# Side-chain swaps in a minibinder for cytochrome b-c1 complex subunit 7

The target was cytochrome b-c1 complex subunit 7 from Mesangiospermae.

Target sequence: MASLLKAFIDPKKNFLARMHMKAISTRLRRYGLRYDDLYDQYYSMDIKEAMNRLPREVVDARNQRLKRAMDLSMKHEYLPKDLQAVQTPFRGYLQDMLALG

Starting binder sequence: RSIKERIRLAMEIVYAYKAANPGASATVKRAIDYAIKKYDGGVPDDEEDDFLLFLIAFLEYTEQ

A model of the two together, with the target as the first chain:
Amino acid sequence: MASLLKAFIDPKKNFLARMHMKAISTRLRRYGLRYDDLYDQYYSMDIKEAMNRLPREVVDARNQRLKRAMDLSMKHEYLPKDLQAVQTPFRGYLQDMLALG
Amino acid sequence: RSIKERIRLAMEIVYAYKAANPGASATVKRAIDYAIKKYDGGVPDDEEDDFLLFLIAFLEYTEQ
Repeated sequence: MASLLKAFIDPKKNFLARMHMKAISTRLRRYGLRYDDLYDQYYSMDIKEAMNRLPREVVDARNQRLKRAMDLSMKHEYLPKDLQAVQTPFRGYLQDMLALG
Repeated sequence: RSIKERIRLAMEIVYAYKAANPGASATVKRAIDYAIKKYDGGVPDDEEDDFLLFLIAFLEYTEQ
């Protein structure tokens, strides 16, 4: 049952998807973002509803990451390398909320 | 959707947000001004991924 939820992200089955995931991971680490930060609330009611269910501290942390990423981008800067290394770009927080919805 | 089309669609939302939110915070106003200046000046091909990521972050930040 858990494997069904991983159907859209299985790097073992798609060499090109694995290369894509590495490129995404590198870029997310540079700006301190997580993949789940990038879900489009403007075009999906299910995502908007899932966002409304998140604990406040998760929402606040998400907003802080989004603000930092914008500031870095406007300065044409990346996070320091030591901070990039400790990022967890694929540690999600939305999957359980989307499943309830 | 191509990356250029994604950027164009995100910029439509940026323009709409600017018109609807004259009282936005200084942080949000700076981000809007940056987005418009960069887009109007022409986004180099090798900067499109970073610019799109910026636009996505802006749109999600302002949704809160």

All structures and binding effects described here were computed, and none was tested by experiment.

## The contacts with target Met74 and Tyr42

The first design made two swaps, Y34R+L59N, in the starting binder, whose Tyr34 rested on target Met74 and Leu59 on target Tyr42. Predicted affinity fell sharply relative to the parent, meaning the best design so far. The variant could not be placed reliably on the target. Charged and polar replacements may have spoiled the hydrophobic packing, though neither swap was tested alone.

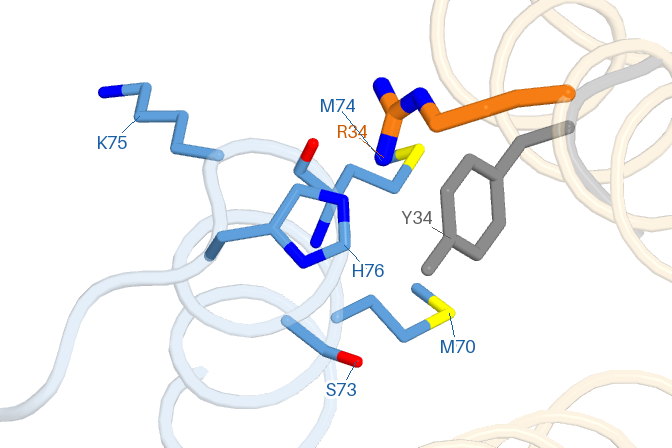
Y34R laid onto the parent's pose near target Met70, Met74 and His76, with the old side chain gray, the new one orange and target residues blue. These views use one predicted model apiece and draw its polar contacts as dashes; the description keeps to bonds found in a majority of the models.

A31I+Y34V changed Ala31 and Tyr34 in the binder's second helix, both of which touched target Met74. With these swaps introduced, the computed verdict was severely impaired binding. No dependable arrangement of the complex emerged. Isoleucine and valine branch close to the backbone and can fit awkwardly in helices; crowding at position 31 or loss of the ring at 34 could also have contributed.

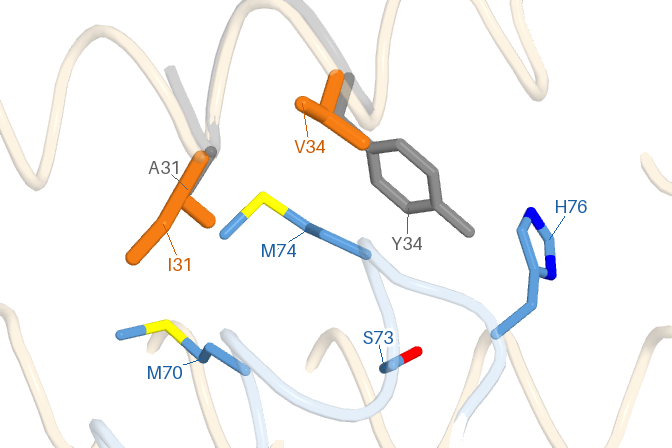
A31I+Y34V superimposed on the parent's pose beside target Met70, Ser73, Met74 and His76.

## The binder's third helix and tail

Y61W enlarged binder Tyr61, which lay against target Asn63, Leu66, Lys67 and Met70. In the modeled complex, this design bound far less favorably than the parent. Trp61 kept only Leu66 and Met70, and the binder shifted, parting its Ala31 from target Met74 and its Glu63 from target Gln41. The larger ring probably could not settle where tyrosine had, so a local change disturbed distant contacts.

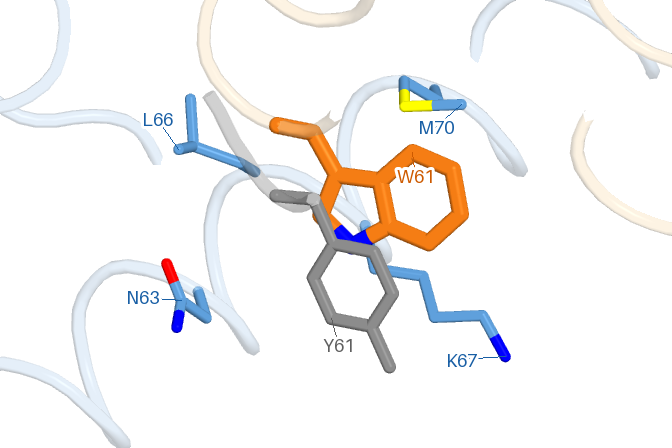
Y61W with target Asn63, Leu66, Lys67 and Met70.

L53I replaced binder Leu53, which nestled among target Arg27, Tyr31, Leu33 and Leu38. With this swap, the predicted association deteriorated greatly. Ile53 touched target Phe15, Tyr31 and Leu33 as the binder moved. Its first helix gained contacts, but its Asp50 lost a salt bridge to target Arg27 and packing against Tyr31. Leucine and isoleucine are equal in size, so the position of the branch was the likely problem.

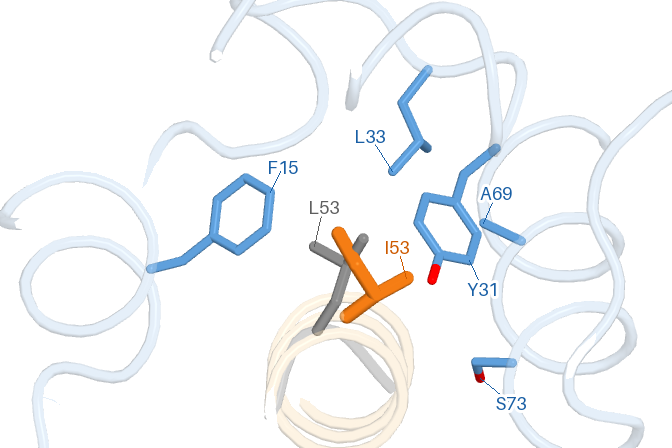
L53I near target Phe15, Tyr31 and Leu33, with the parent laid onto the new pose.

Q64L altered the binder's terminal Gln64, which leaned on target Asn63. For this variant, expected affinity dropped far below the parent's. Its position on the target was too uncertain for contacts to be read. One plausible reason was that leucine offered no hydrogen-bonding group to a polar neighbor at the end of the chain.

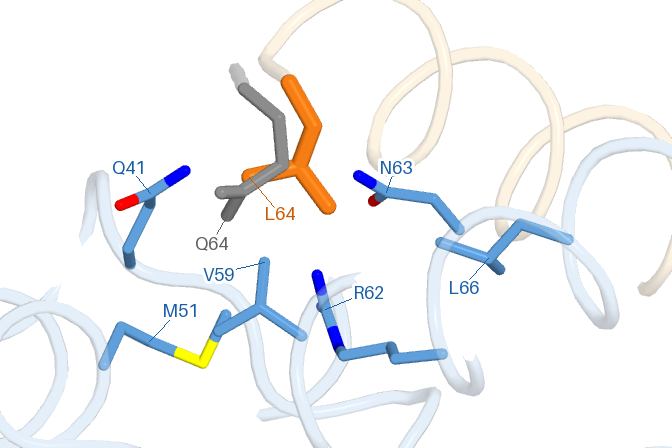
Q64L with target residues including Gln41, Arg62, Asn63 and Leu66.

L59W+E60F put aromatic rings in place of binder Leu59, which touched target Tyr42, and Glu60. That glutamate formed a salt bridge with target Arg62, hydrogen-bonded to Gln41 and touched Leu66, while sitting near the like charge of Asp40. The prediction for this pair was a major impairment of binding, with no trustworthy placement. Added bulk or lost polar bonds could each have been responsible.

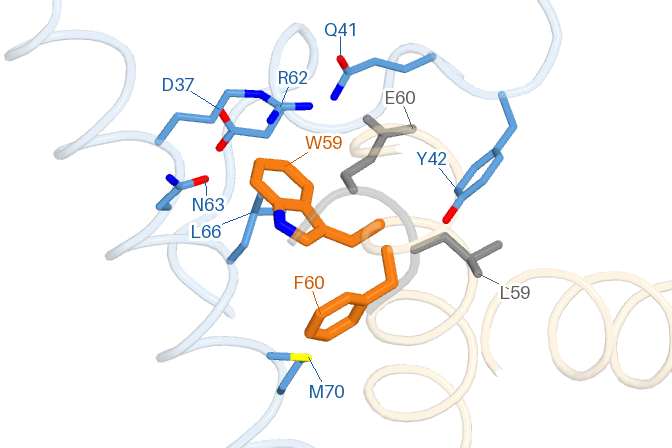
L59W+E60F overlaid on the parent's pose near target Gln41, Tyr42, Arg62 and Leu66.

## Around target Arg27 and Arg62

D49Y removed binder Asp49, which lay against target Arg27 and formed a salt bridge with it. In the calculations, this design bound much less favorably than the parent. No convincing complex was obtained, so the contacts left the result unexplained. The aromatic ring may have been poorly accommodated; a single swap cannot separate the cost of what was removed from that of what was added.

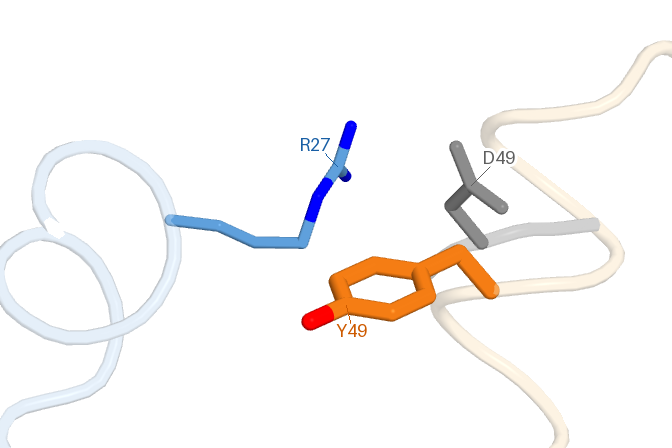
D49Y laid onto the parent's pose beside target Arg27.

T27E+D50T changed binder Thr27, which only grazed target Lys67, and binder Asp50, which paired with target Arg27 and both touched and hydrogen-bonded to target Tyr31. With both swaps, the modeled association weakened drastically, and the binder's placement became uncertain. Threonine probably could not reproduce the bonds of Asp50, although the effect of T27E was not isolated.

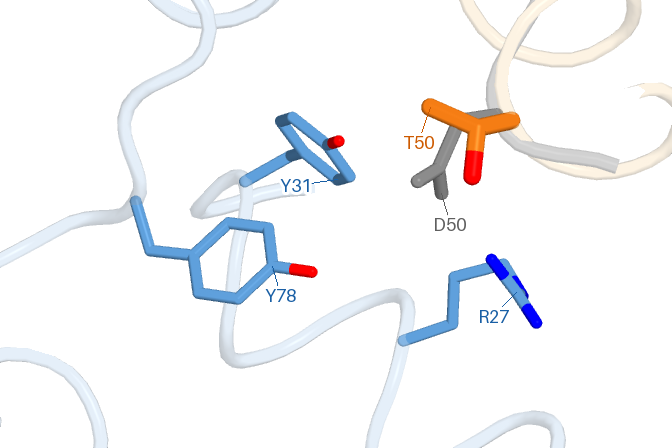
D50T superimposed on the parent's pose with target Arg27, Tyr31 and Tyr78.

F54L+E60D trimmed binder Phe54, which covered target Met70, Ser73 and Met74, and binder Glu60, the partner of target Gln41 and Arg62. Computed affinity fell steeply relative to the parent, and no new contacts could be assigned with confidence. Both swaps preserved general chemical character, which suggested that shape or reach mattered at one or both sites.

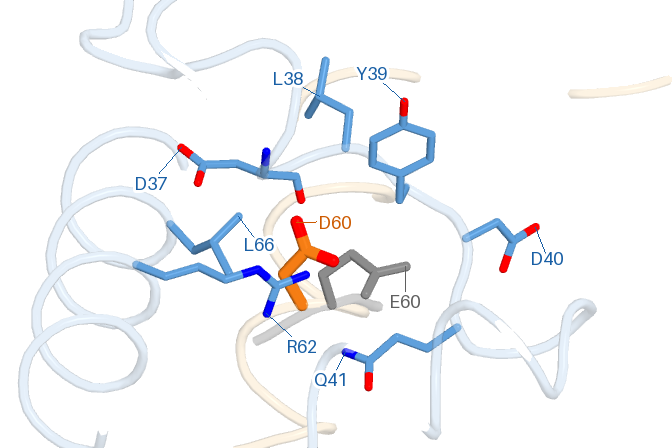
E60D overlaid on the parent's pose near target Asp40, Gln41, Arg62 and Leu66.

## The edges and center of the interface

E63Q neutralized binder Glu63, which touched target Gln41 and formed a salt bridge with Lys48. Once it was introduced, the predicted verdict was improved binding, and this design became the parent. The binder shifted, its Gln63 settled against target Tyr42, and its Gln64 gained a hydrogen bond to target Asn63. Giving up the salt bridge may have allowed the end of the helix to sit more comfortably.

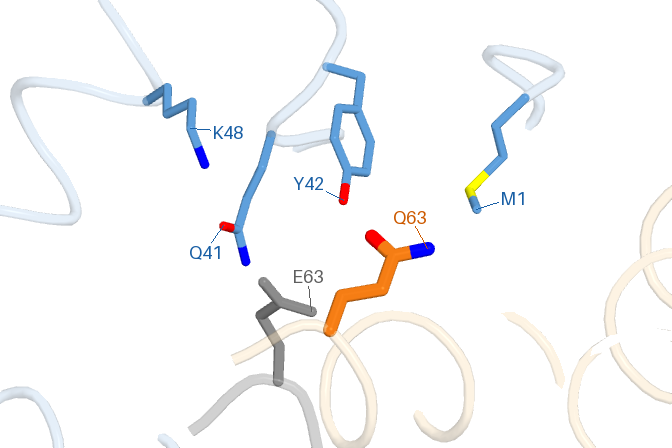
E63Q with target Met1, Gln41, Tyr42 and Lys48.

T27D placed an acid at binder Thr27, which in the new parent rested on target Lys67. In the modeled complex, this design bound about as favorably as the parent, and the swap was not kept. Asp27 made a salt bridge with Lys67, while binder Gln64 lost its hydrogen bond to target Asn63. The two changes may have canceled, and salt bridges exposed to water often contribute little.

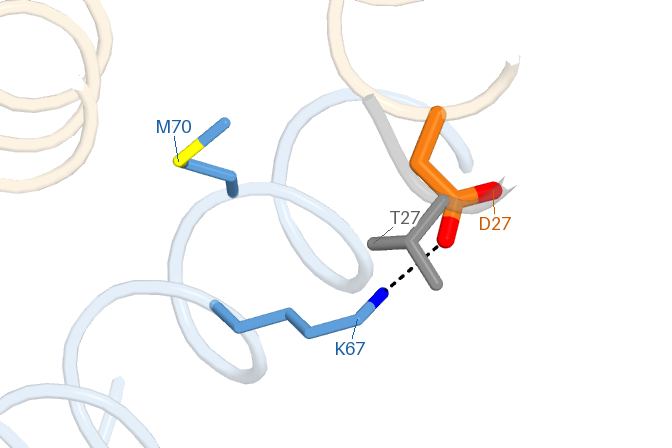
T27D beside target Lys67 and Met70.

D50N+Q63V replaced binder Asp50, bonded to target Arg27 and Tyr31, and binder Gln63, in contact with target Tyr42. With this pair, the predicted association deteriorated badly. Asn50 hydrogen-bonded to Arg27 but lost the salt bridge and its hold on Tyr31, whereas Val63 touched target Gln41 and Tyr42. The losses at position 50 seemed the likelier cause, though valine could have shared the blame.

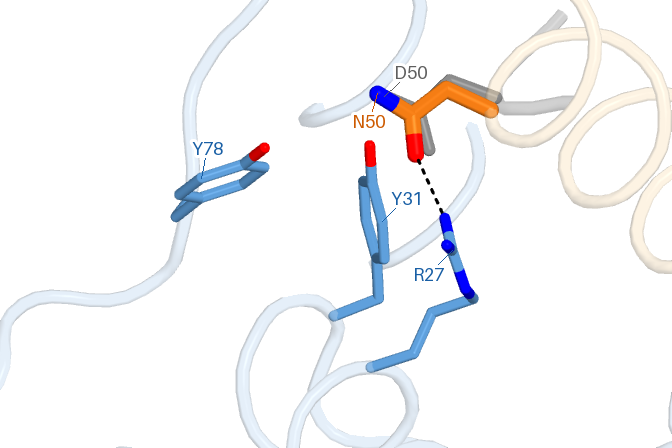
D50N with target Arg27, Tyr31 and Tyr78.

D49T+Y61D exchanged binder Asp49, paired with target Arg27, and binder Tyr61, which lay along target Asn63, Leu66, Lys67 and Met70. For this variant, estimated affinity sank far below the parent's. The model gave no credible bound arrangement. Putting a short acid where a ring had covered hydrophobic side chains was plausibly costly, but the two effects could not be separated.

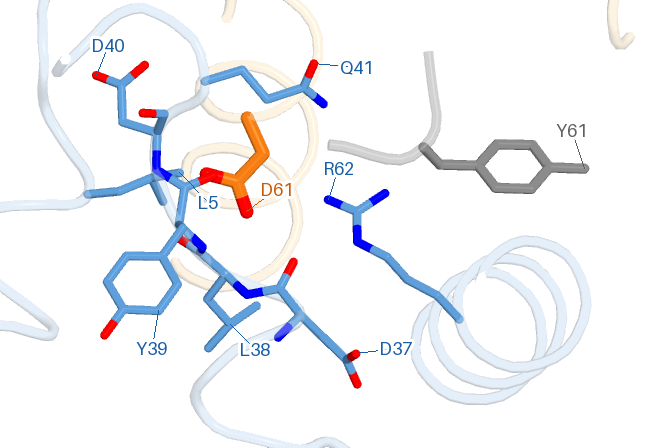
Y61D laid onto the parent's pose with target residues including Asp37, Leu38, Asp40 and Arg62.

## Around target Asp40 and Arg27

I13R+Q64S changed Ile13 in the binder's first helix, by now touching target Leu4, and binder Gln64, which touched and hydrogen-bonded to target Asn63. The computed verdict was better binding, and both swaps were carried forward. Arg13 formed a salt bridge with target Asp40 and lay against Tyr42 and Tyr43, while Ser64 kept the hydrogen bond.

As the binder shifted, its Glu60 regained hydrogen bonds to target Gln41, although its Thr27 left target Lys67 and its Tyr61 left target Asn63. Arginine probably suited this patch because it can pair with an acid while resting against aromatic rings. The gain nevertheless belonged to the two swaps together.

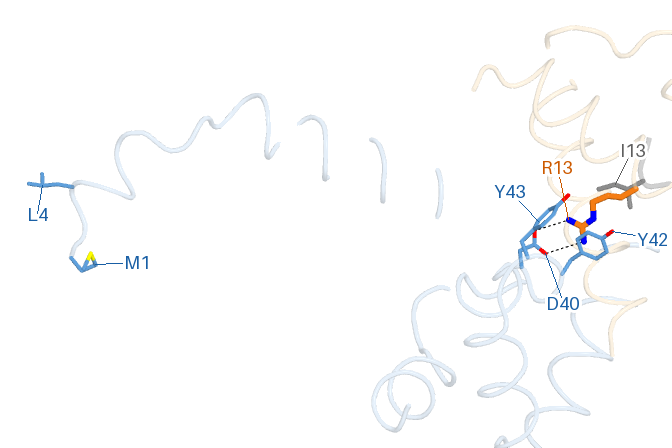
I13R with target Met1, Leu4, Asp40, Tyr42 and Tyr43.

D49R reversed the charge of binder Asp49, still salt-bridged to target Arg27. In the calculations, this design bound roughly as well as the parent, which was retained. Arg49 stayed against Arg27 despite their like charges. The salt bridge therefore appeared dispensable, and the earlier D49Y result more likely reflected a difficulty with tyrosine itself.

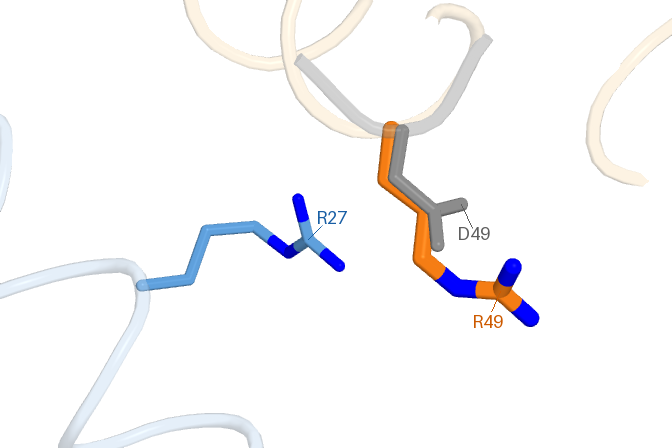
D49R beside target Arg27.

E60N shortened and neutralized binder Glu60, which bonded to target Gln41 and Arg62, touched Leu66 and pressed against the negatively charged Asp40. With this swap, the predicted association improved, and the change was kept. Asn60 hydrogen-bonded to the backbone of target Asp37 and Tyr39 and still touched Leu66. Binder Gln63 also gained hydrogen bonds to target Asp40, to the backbone of Tyr42 and, through its own backbone, to Gln41.

Relief of charge repulsion, together with the new bonds, probably outweighed the lost salt bridge. The similarly sized aspartate in F54L+E60D had kept the negative charge, which fitted this reading, although the accompanying swap clouded the comparison.

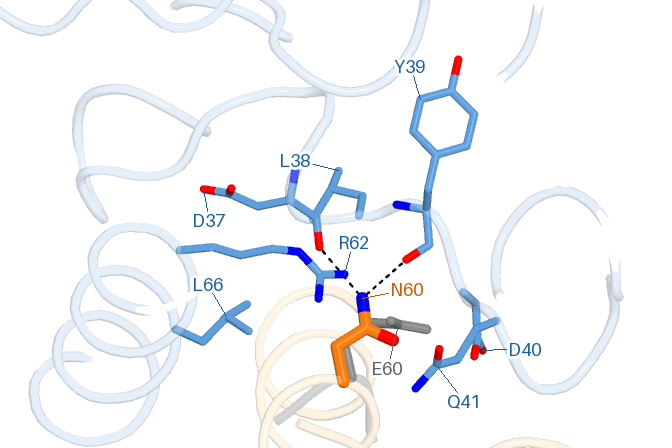
E60N with target Asp37, Tyr39, Asp40, Gln41, Arg62 and Leu66.

## The whole interface

The best design overall carried I13R+E60N+E63Q+Q64S. It was predicted to bind far better than the starting binder, and its interface was modeled with confidence.

Final binder sequence: RSIKERIRLAMERVYAYKAANPGASATVKRAIDYAIKKYDGGVPDDEEDDFLLFLIAFLNYTQS

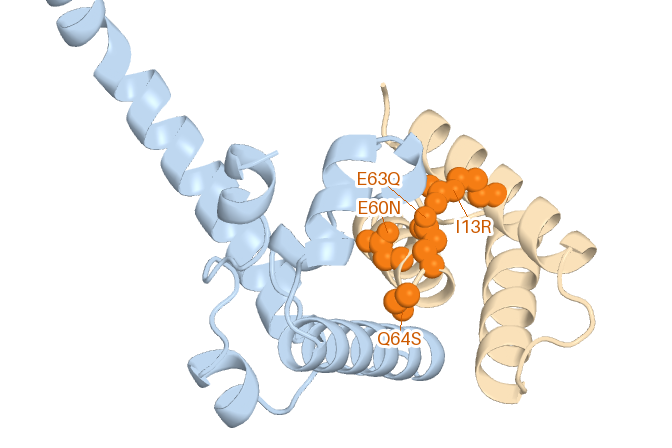
The whole final complex, with the target pale blue, the binder pale orange and the side chains changed by I13R+E60N+E63Q+Q64S as orange spheres.

The predictions favored a closely fitted hydrophobic center on the binder's third helix: Leu53 against target Tyr31, Leu33 and Leu38, and the rings of Phe54 and Tyr61 along the target helix bearing Leu66, Met70 and Met74. Binder Ala31 and Tyr34 added packing on Met74, while Ile56 and Phe58, which were never varied, touched target Leu38 and Met70, respectively. Even the conservative swaps L53I and Y61W were strongly disfavored.

Around that center, the predictions favored neutral polar side chains at binder positions 60 and 63, near target Asp40. On the evidence of paired swaps, they also favored Arg13 facing that acid, Ser64 facing target Asn63, and Asp50 engaging target Arg27 and Tyr31. Binder position 49 accepted either aspartate or arginine. The choices to avoid were tyrosine at 49, leucine at 64, a negative charge crowding target Asp40, and reshaping the hydrophobic center.